Designing a minibinder against a Burkholderiales hydrogenase maturation protease

Target protease: MIAPTLIIGYGNPSRGDDALGPMAVEAIGKLAASRPEWGEVEVVTDFQLQIEFVTDLAGRERIVFIDAAASGIGPFSFAPLLPKQDASFTTHALSPATLLAVYRDFHDEDAPPAFLLGIRGYDFDLGIPLSPQAESNLSAAIGMIEDWLSGSKGPASVENQKK

Starting binder, 87 residues: PLTPLARGALRLDEFFPPFQRDPGLQRAKARLRRRAERARSLEELERAFERFAEEARRVAASEDAREFALRLVIVFFRAAEKLEREQ

This is the structural model for those sequences.
Amino acid sequence: MIAPTLIIGYGNPSRGDDALGPMAVEAIGKLAASRPEWGEVEVVTDFQLQIEFVTDLAGRERIVFIDAAASGIGPFSFAPLLPKQDASFTTHALSPATLLAVYRDFHDEDAPPAFLLGIRGYDFDLGIPLSPQAESNLSAAIGMIEDWLSGSKGPASVENQKK
Amino acid sequence: PLTPLARGALRLDEFFPPFQRDPGLQRAKARLRRRAERARSLEELERAFERFAEEARRVAASEDAREFALRLVIVFFRAAEKLEREQ
């Protein structure tokens, strides 16, 4: 059967704090093994979002995209994600909001409820390790996701995406 | 008539300008659309997409446009496999 929760974390681990997405997904996947109360959780990671991920979204109860955020006030933001086509395409810049728009056009229906977890990063240079502050932010974001997956509130969002 | 599966796949170019702007790929897509409209089975539709993949490898003007064209085919086959499993 299809896992009701899908978590997709993306970023380039060779570029400092851009490792936040993949690292978060790895940690959540390990925690899920000992948390049957979360239900089934499928985790996916890649250097970037791929358009074929659109086929992985179907049938889910909830979807979480995890990426590094280069700006923002808090340690992370967690908010509902609406479909949106990016106005400025690059050859490989597929956003999660655009992937939801792709899903809508492909299936003629809205994607399942989706959320964006943006974890604040600071240094994205090639070849450097995760910064200490990004590591602290990662730990805080994982704690929030644990609470959210356990059926608790997810009140720690510092941003609210309006229509 | 164009099945929902084929229609979905054929609309994906709006999300990738290098594919939209590639004249060879647009001509190959037009041929794919005609074959898909005439297809009378999933097998015929799959062959149409396989032929599009072969054409795309040959005609794409850039690596990025070629890669997207092949990913479009991947989306189609992944969706087709899921549809078959829902028997």
């Amino acid at each position: 059967m299809i896992a009701p929760t899908l978590i997709i974390g993306y970023g380039n681990p060779s570029r400092g704090d851009d490792a936040l997405g993949p690292m978060a997904v790895e940690a959540i996947g390990k925690l899920a093994a000992s948390r049957p109360e979360w239900g089934e959780v499928e985790v996916v990671t890649d250097f970037q979002l791929q358009i074929e991920f659109v086929t992985d979204l179907a049938g889910r109860e909830r979807i979480v995209f995890i990426d590094a955020a280069a700006s923002g006030i808090g340690p992370f933001s967690f908010a509902p994600l609406l479909p949106k086509q990016d106005a400025s395409f690059t050859t490989h810049a597929l956003s999660p909001a655009t992937l939801l728009a792709v899903y809508r056009d492909f299936h003629d229906e809205d994607a399942p409820p989706a959320f964006l977890l943006g974890i604040r990063g600071y240094d994205f240079d090639l070849g450097i390790p995760l910064s200490p502050q990004a590591e602290s932010n990662l730990s805080a974001a994982i704690g929030m996701i644990e609470d959210w997956l356990s059926g608790s509130k997810g009140p720690a969002s510092v941003e609210n995406q309006k229509k | 008539p164009l099945t929902p599966l084929a229609r979905g796949a054929l609309r994906l170019d709006e999300f990738f300008p290098p594919f939209q702007r590639d004249p060879g790929l647009q001509r190959a897509k037009a041929r794919l659309r005609r074959r898909a409209e005439r297809a009378r089975s999933l097998e015929e539709l799959e062959r149409a997409f396989e032929r599009f993949a072969e054409e795309a490898r040959r005609v794409a003007a850039s690596e990025d446009a070629r890669e997207f064209a092949l990913r479009l085919v991947i989306v189609f086959f992944r969706a087709a496999e899921k549809l078959e499993r829902e028997q």

The site on the target comprises a helical stretch around I51 to D56, a loop from K84 to H92, and a helix carrying A101, V102, D105 and F106, followed by D108. The binder approaches it with helix 1, the loop after that helix, and helix 5. All structures and effects on binding here are computed, not measured. Each candidate is made from the current lead, initially the starting binder, and compared with it.

Problem: Does R78->N weaken the interaction between the binder and the target?

Solution: Yes, it is predicted to weaken it. From helix 5, binder R78 packs against and hydrogen-bonds to target E52 and T55, and forms a salt bridge with D56. Asparagine is shorter and uncharged, so it probably cannot span these partners, although the candidate's pose is too uncertain to tell. The lead keeps R78.

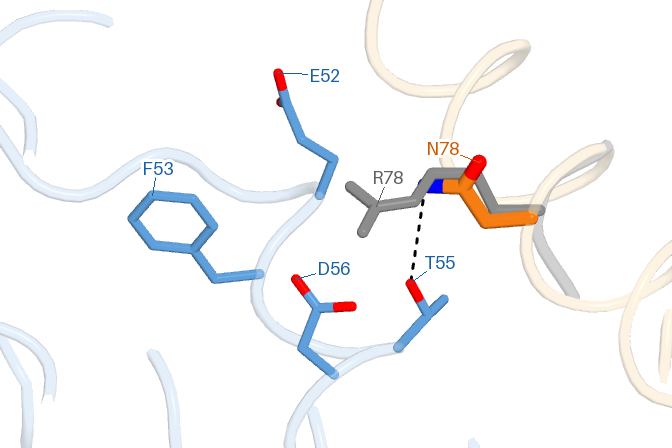
R78->N near target E52, T55 and D56, with the old side chain gray, the new one orange and target residues blue. Each close-up shows one of several predicted models, with close polar atoms joined by dashes; some don't hold up in repeat predictions, and the text doesn't count them.

Problem: What is your best estimate of whether L5->I strengthens, weakens or preserves binding?

Solution: It roughly preserves binding, by this prediction. Leucine and isoleucine both only graze target F106 from helix 1, so exchanging these similar hydrophobic groups probably matters little. The mutation is not kept.

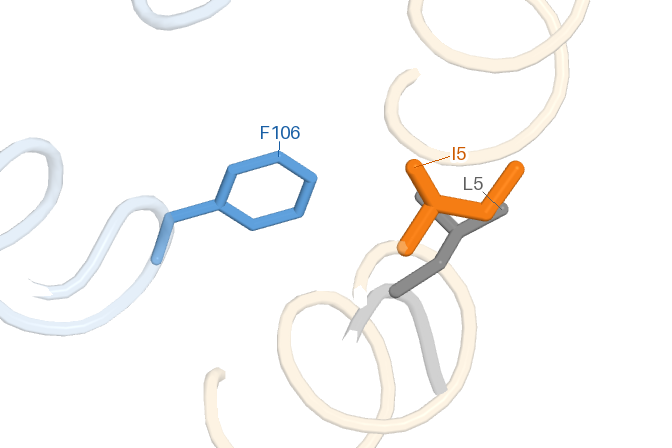
L5->I beside target F106.

Problem: How would you characterise the impact of E14->R on the bound state?

Solution: The modelled bound state is greatly stabilised. Binder E14, in helix 1, places a negative charge near target D105, and arginine turns that likely repulsion into a salt bridge. Next door, binder F15 gains packing against target A87 and a backbone hydrogen bond with F89. This candidate becomes the current lead.

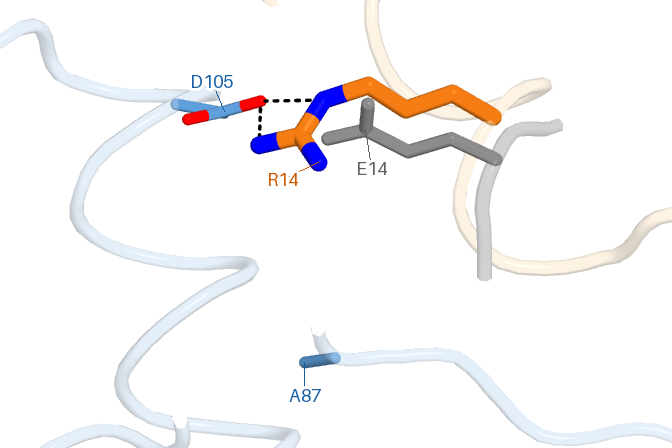
E14->R with target A87 and D105.

Problem: Is the effect of R71->E on affinity enhancing, neutral or detrimental?

Solution: Strongly detrimental, as predicted. Binder R71, in helix 5, hydrogen-bonds to target Q50, packs on I51 and pairs with E52. Glutamate retains only the packing and sets like charge against E52, which probably explains the loss. R71 stays.

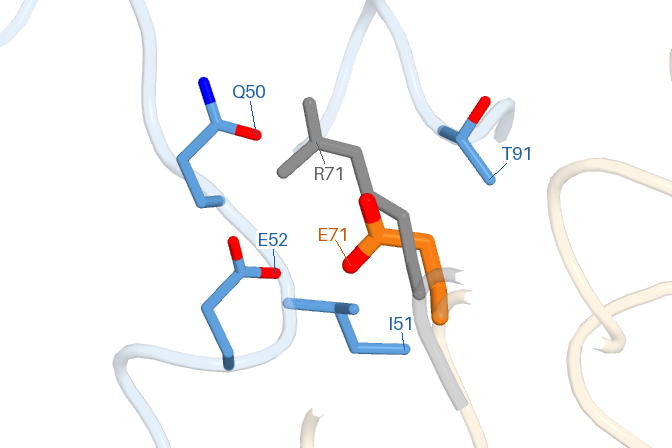
R71->E with target Q50, I51 and E52.

Problem: Evaluate the effect of F15->Y on affinity for the target.

Solution: Predicted affinity decreases. Binder F15, in the loop after helix 1, lies against target A87, F89, A101, V102 and D105. Tyrosine adds a hydrogen bond to D105 but loses A87 and F89, including the backbone bond. The new bond apparently does not repay the lost hold on the target loop, and F15 stays.

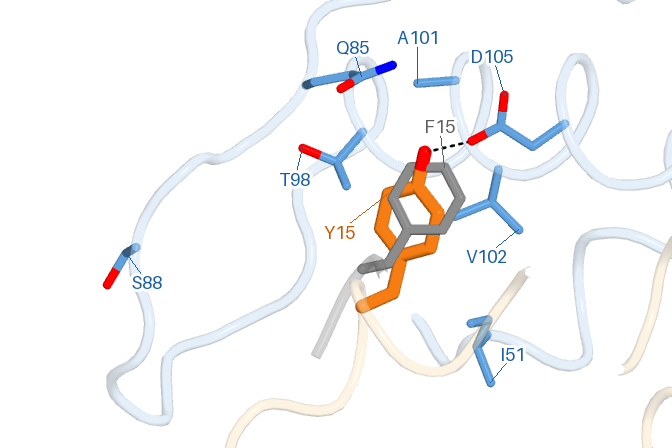
F15->Y with target T98, A101, V102 and D105.

Problem: Does R78->L + A79->G favour or disfavour binding?

Solution: The pair is expected to disfavour it strongly. In helix 5, leucine still packs on target E52 and T55 but gives up arginine's hydrogen bond to the E52 backbone and salt bridge with D56. Glycine loses alanine's contact with target F106 and may also loosen the helix. Their shares cannot be separated, and neither is kept.

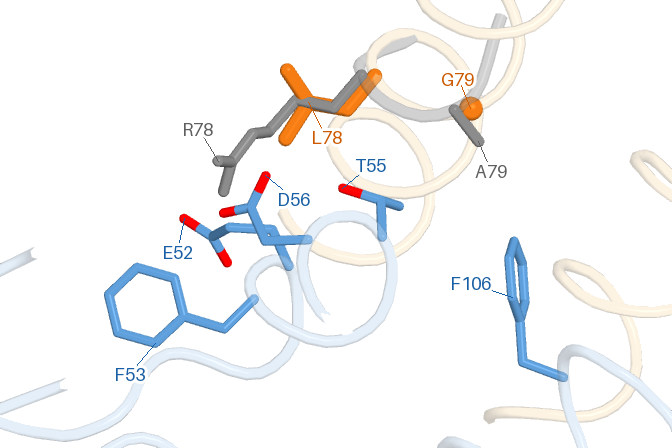
R78->L + A79->G with target E52, T55, D56 and F106.

Problem: Does R11->E weaken the interaction?

Solution: Yes, the predicted interaction is much weaker. Binder R11 reaches from helix 1 to hydrogen-bond with the backbone of target D105 and pair with D108. Glutamate makes no lasting contact, plausibly because it cannot donate that bond and carries the same charge as both aspartates. R11 stays.

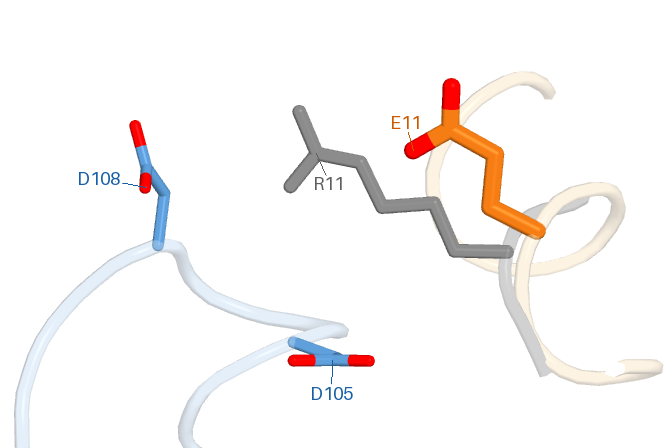
R11->E near target D105 and D108.

Problem: Would you estimate that F15->H strengthens, weakens or preserves binding?

Solution: It weakens binding, by this prediction. Like tyrosine, histidine in this loop position hydrogen-bonds to target D105 and retains A101 and V102, but lets go of A87 and F89. This again suggests that the target loop is worth more than one added hydrogen bond. The lead is unchanged.

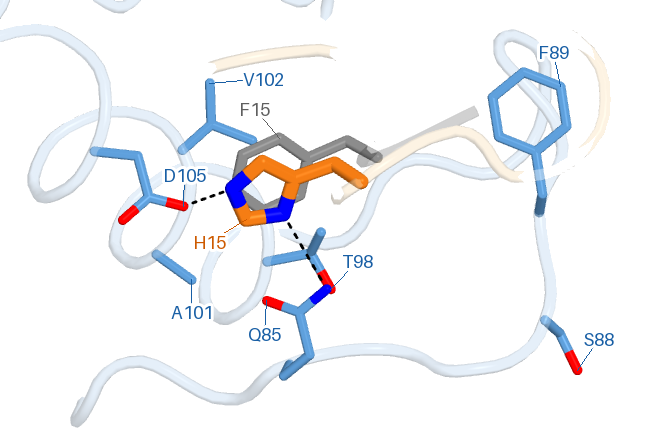
F15->H with target F89, A101, V102 and D105.

Problem: What does K82->T do to the bound state?

Solution: The computed bound state is destabilised. In the current lead, K82 of helix 5 packs on target T55 and forms a salt bridge with D56. Threonine holds neither contact, presumably lacking both reach and charge. K82 stays.

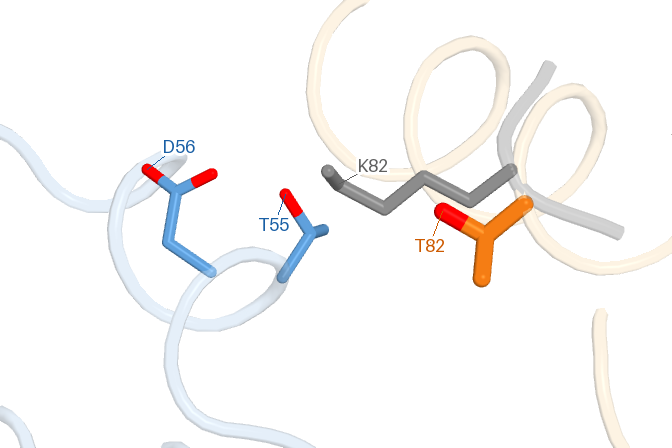
K82->T near target T55 and D56.

Problem: Classify the effect of P18->S + F68->H on affinity: enhancing, neutral or detrimental?

Solution: The prediction is strongly detrimental. Binder P18, in helix 2, only brushes target T90, and serine has no steady partner. In helix 5, F68 packs on target I51 and F89, whereas histidine touches T91 instead. Lost hydrophobic packing is a plausible cause, but removing proline's rigidity could also contribute. Neither mutation is kept.

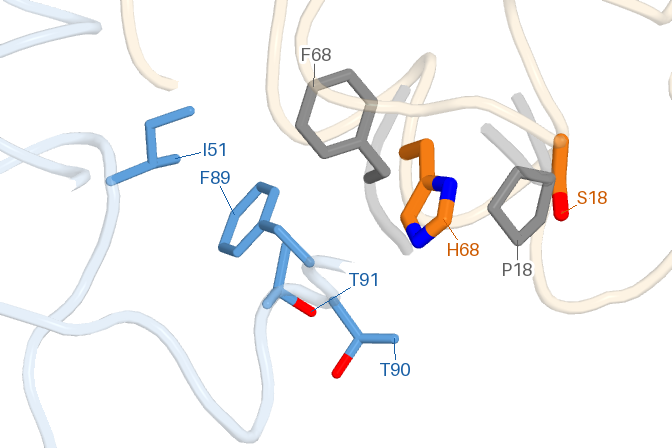
P18->S + F68->H with target I51, F89, T90 and T91.

Problem: How does F16->R affect affinity?

Solution: Predicted affinity falls sharply. Binder F16, in the loop, rests on target F89 and T90. A flexible, charged chain may be a poor substitute for a ring here, but the candidate has no reliable pose from which to read contacts. F16 stays.

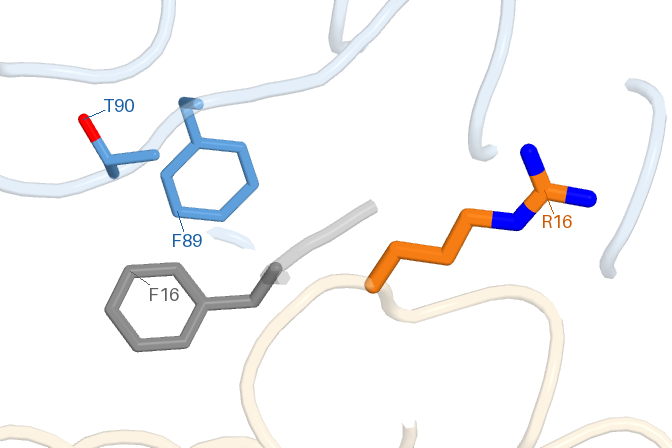
F16->R, laid onto the current lead's pose, with target F89 and T90.

Problem: Comment on whether F15->R + F16->H favours or disfavours binding.

Solution: The pair is predicted to favour it. Binder R15 retains packing on target A87, F89 and A101 and the backbone bond with F89, while adding a hydrogen bond to the A87 backbone and a salt bridge with D105. Binder H16 keeps a ring against target F89 and T90 and hydrogen-bonds to T91.

Elsewhere, binder D64 gains hydrogen bonds to target T91, while binder R11 and K82 lose their salt bridges. Both mutations seem to add polar contacts while preserving the hold on the target loop, though neither can be credited alone. This candidate, which retains R14, becomes the current lead.

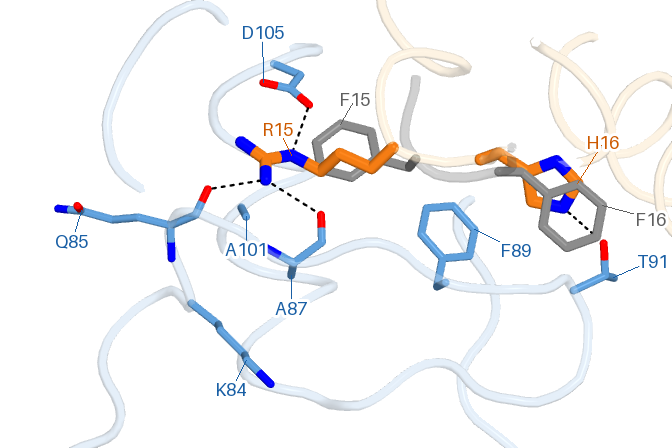
F15->R + F16->H with target A87, F89, T91, A101 and D105.

Problem: Does R15->H weaken the interaction?

Solution: Yes, greatly, according to the prediction. Histidine still packs on target F89 and A101, but loses A87 and the backbone bond with F89, and its link to D105 is now only a hydrogen bond. Arginine's length and charge probably let it engage the target's loop and helix together. R15 stays.

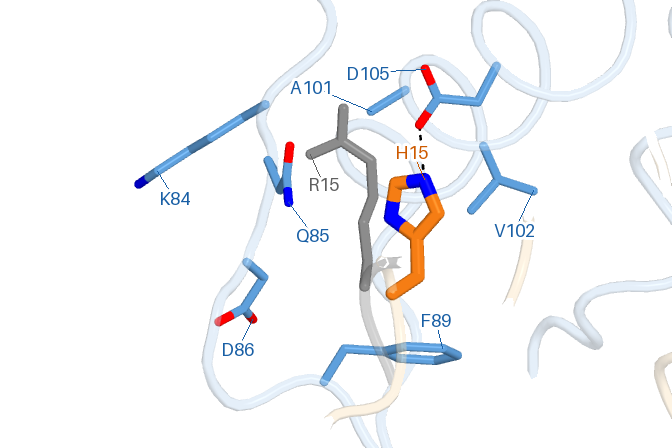
R15->H with target F89, A101, V102 and D105.

Problem: By your best estimate, does R11->W strengthen, weaken or preserve binding?

Solution: It weakens predicted binding considerably. In the current lead, R11 packs on target D105 and hydrogen-bonds to its backbone, while bulky tryptophan finds no stable contact. Since this lead already lacks the salt bridge to target D108, arginine's value seems to go beyond that pairing. R11 stays.

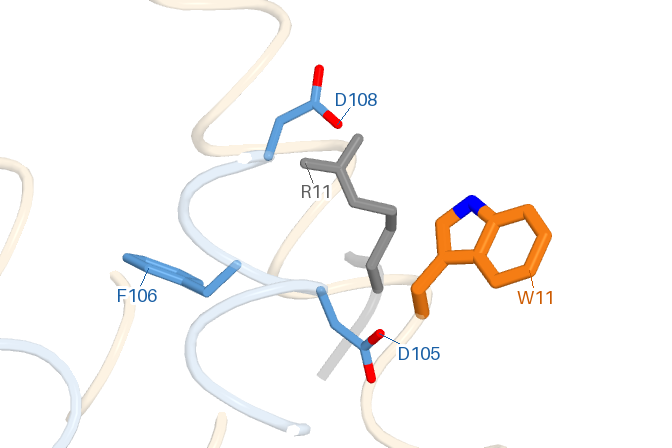
R11->W near target D105, F106 and D108.

Problem: Characterise the impact of D64->A on the bound state.

Solution: The modelled bound state is destabilised. Binder D64, in helix 5, packs on target T90 and T91 and hydrogen-bonds to T91 through both backbone and side chain. Alanine barely reaches T91, and binder H16 loses its bond to that residue too, suggesting that these polar contacts support one another. D64 stays.

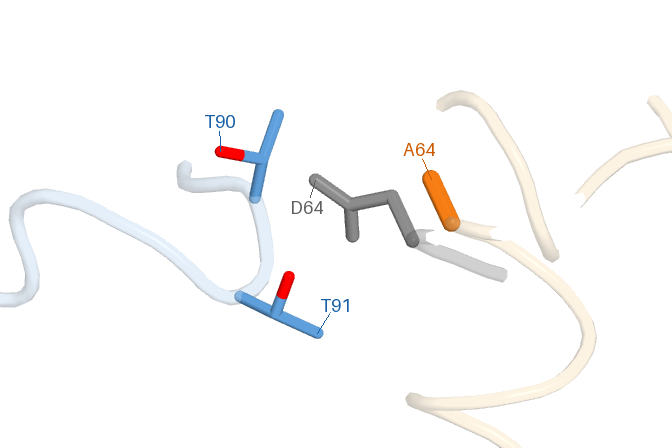
D64->A with target T90 and T91.

Problem: Is F68->Y + I74->M enhancing, neutral or detrimental for affinity?

Solution: It is computed to be strongly detrimental. Both helix 5 positions keep their partners: tyrosine packs on target I51 and F89, and methionine on E52. Elsewhere, binder E67 loses a hydrogen bond to target H92 and some packing is lost, while binder R11 and K82 regain salt bridges. These contacts do not explain so large a drop or single out either mutation. Neither is kept.

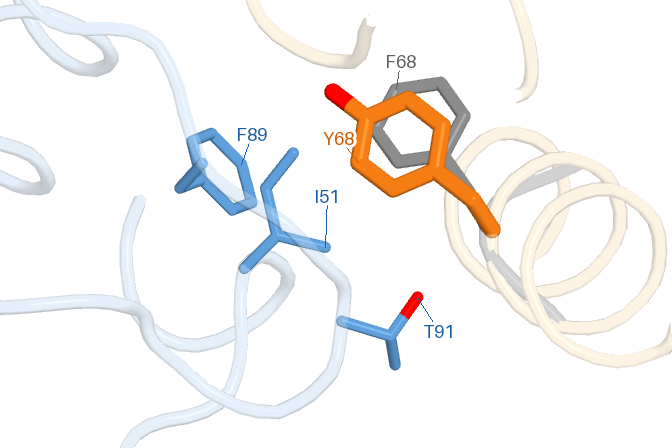
F68->Y with target I51, F89 and T91.

Problem: Evaluate the effect of R15->H + A36->V on affinity.

Solution: Expected affinity decreases. Histidine again trades the salt bridge with target D105 for a hydrogen bond, and here loses both A87 and F89. Binder position 36, in helix 3, has no steady target contact with either side chain. The drop is milder than for R15->H alone, for reasons the contacts leave unclear. The lead is unchanged.

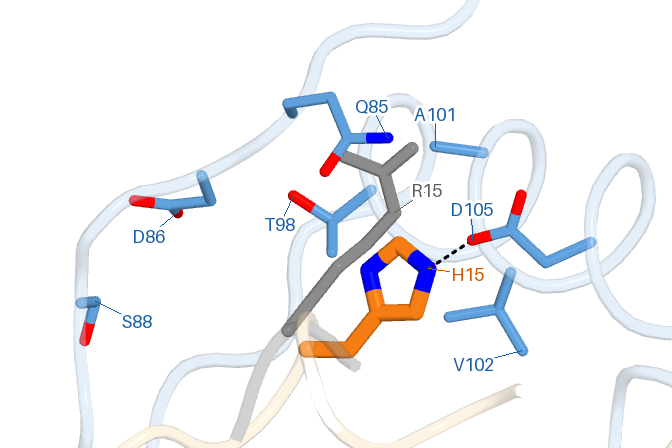
R15->H with target A101, V102 and D105.

Problem: Does H16->L favour or disfavour binding?

Solution: It strongly disfavours predicted binding. Leucine in this loop position still packs on target F89 but loses T90 and cannot supply histidine's hydrogen bond to T91. Binder D64 loses bonds to T91 as well. A ring seems to suit this position, and a polar one may help organise the contacts around target T91. H16 stays.

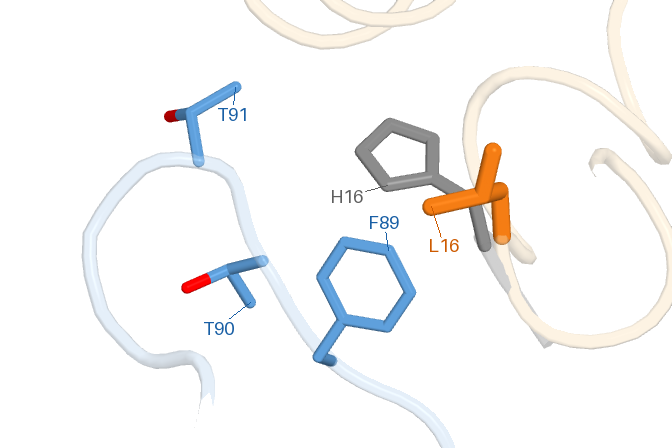
H16->L with target F89, T90 and T91.

The best design overall carries E14->R + F15->R + F16->H. It is predicted to bind far better than the starting binder, with a confidently modelled interface.

Final binder: PLTPLARGALRLDRRHPPFQRDPGLQRAKARLRRRAERARSLEELERAFERFAEEARRVAASEDAREFALRLVIVFFRAAEKLEREQ

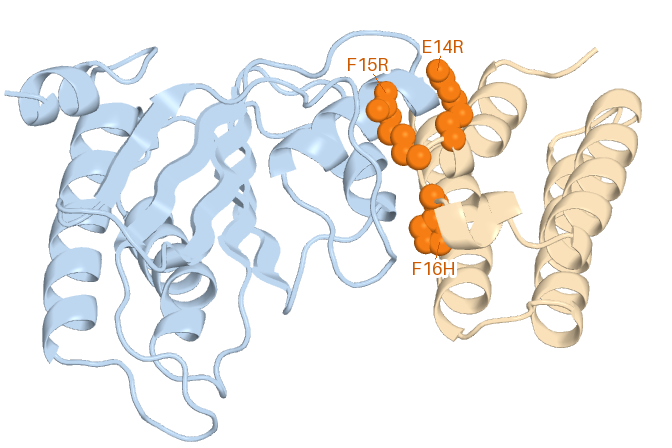
The whole final complex, with the target pale blue, the binder pale orange and side chains that differ from the start as orange spheres.

Against this target, the predictions favour long, positive side chains facing the acidic residues. Arginines at binder positions 11, 14 and 15 gather around target D105. On helix 5, R71 meets target Q50 and E52, R78 meets D56, and K82 lies against T55. Acidic residues at 11, 14 or 71, tryptophan at 11, and short neutral residues at 78 or 82 are disfavoured.

The predictions also favour a close hold on target A87 to T91. Binder position 15 does best when it packs on target A87 and keeps the backbone bond with F89, as arginine and phenylalanine can, while tyrosine and histidine do not. Position 16 suits a ring over arginine or leucine, and H16 and D64 together supply hydrogen bonds to target T91.

Hydrophobic packing completes the modelled interface, with binder F68 on target I51 and F89, and binder L5, L12, V75 and A79 around target F106. The evidence here is thinner: position 5 tolerates isoleucine, 12 and 75 are untested, and 68, 74 and 79 change only in pairs. Since all those pairs are predicted to bind much more weakly, keeping the original residues is the cautious choice.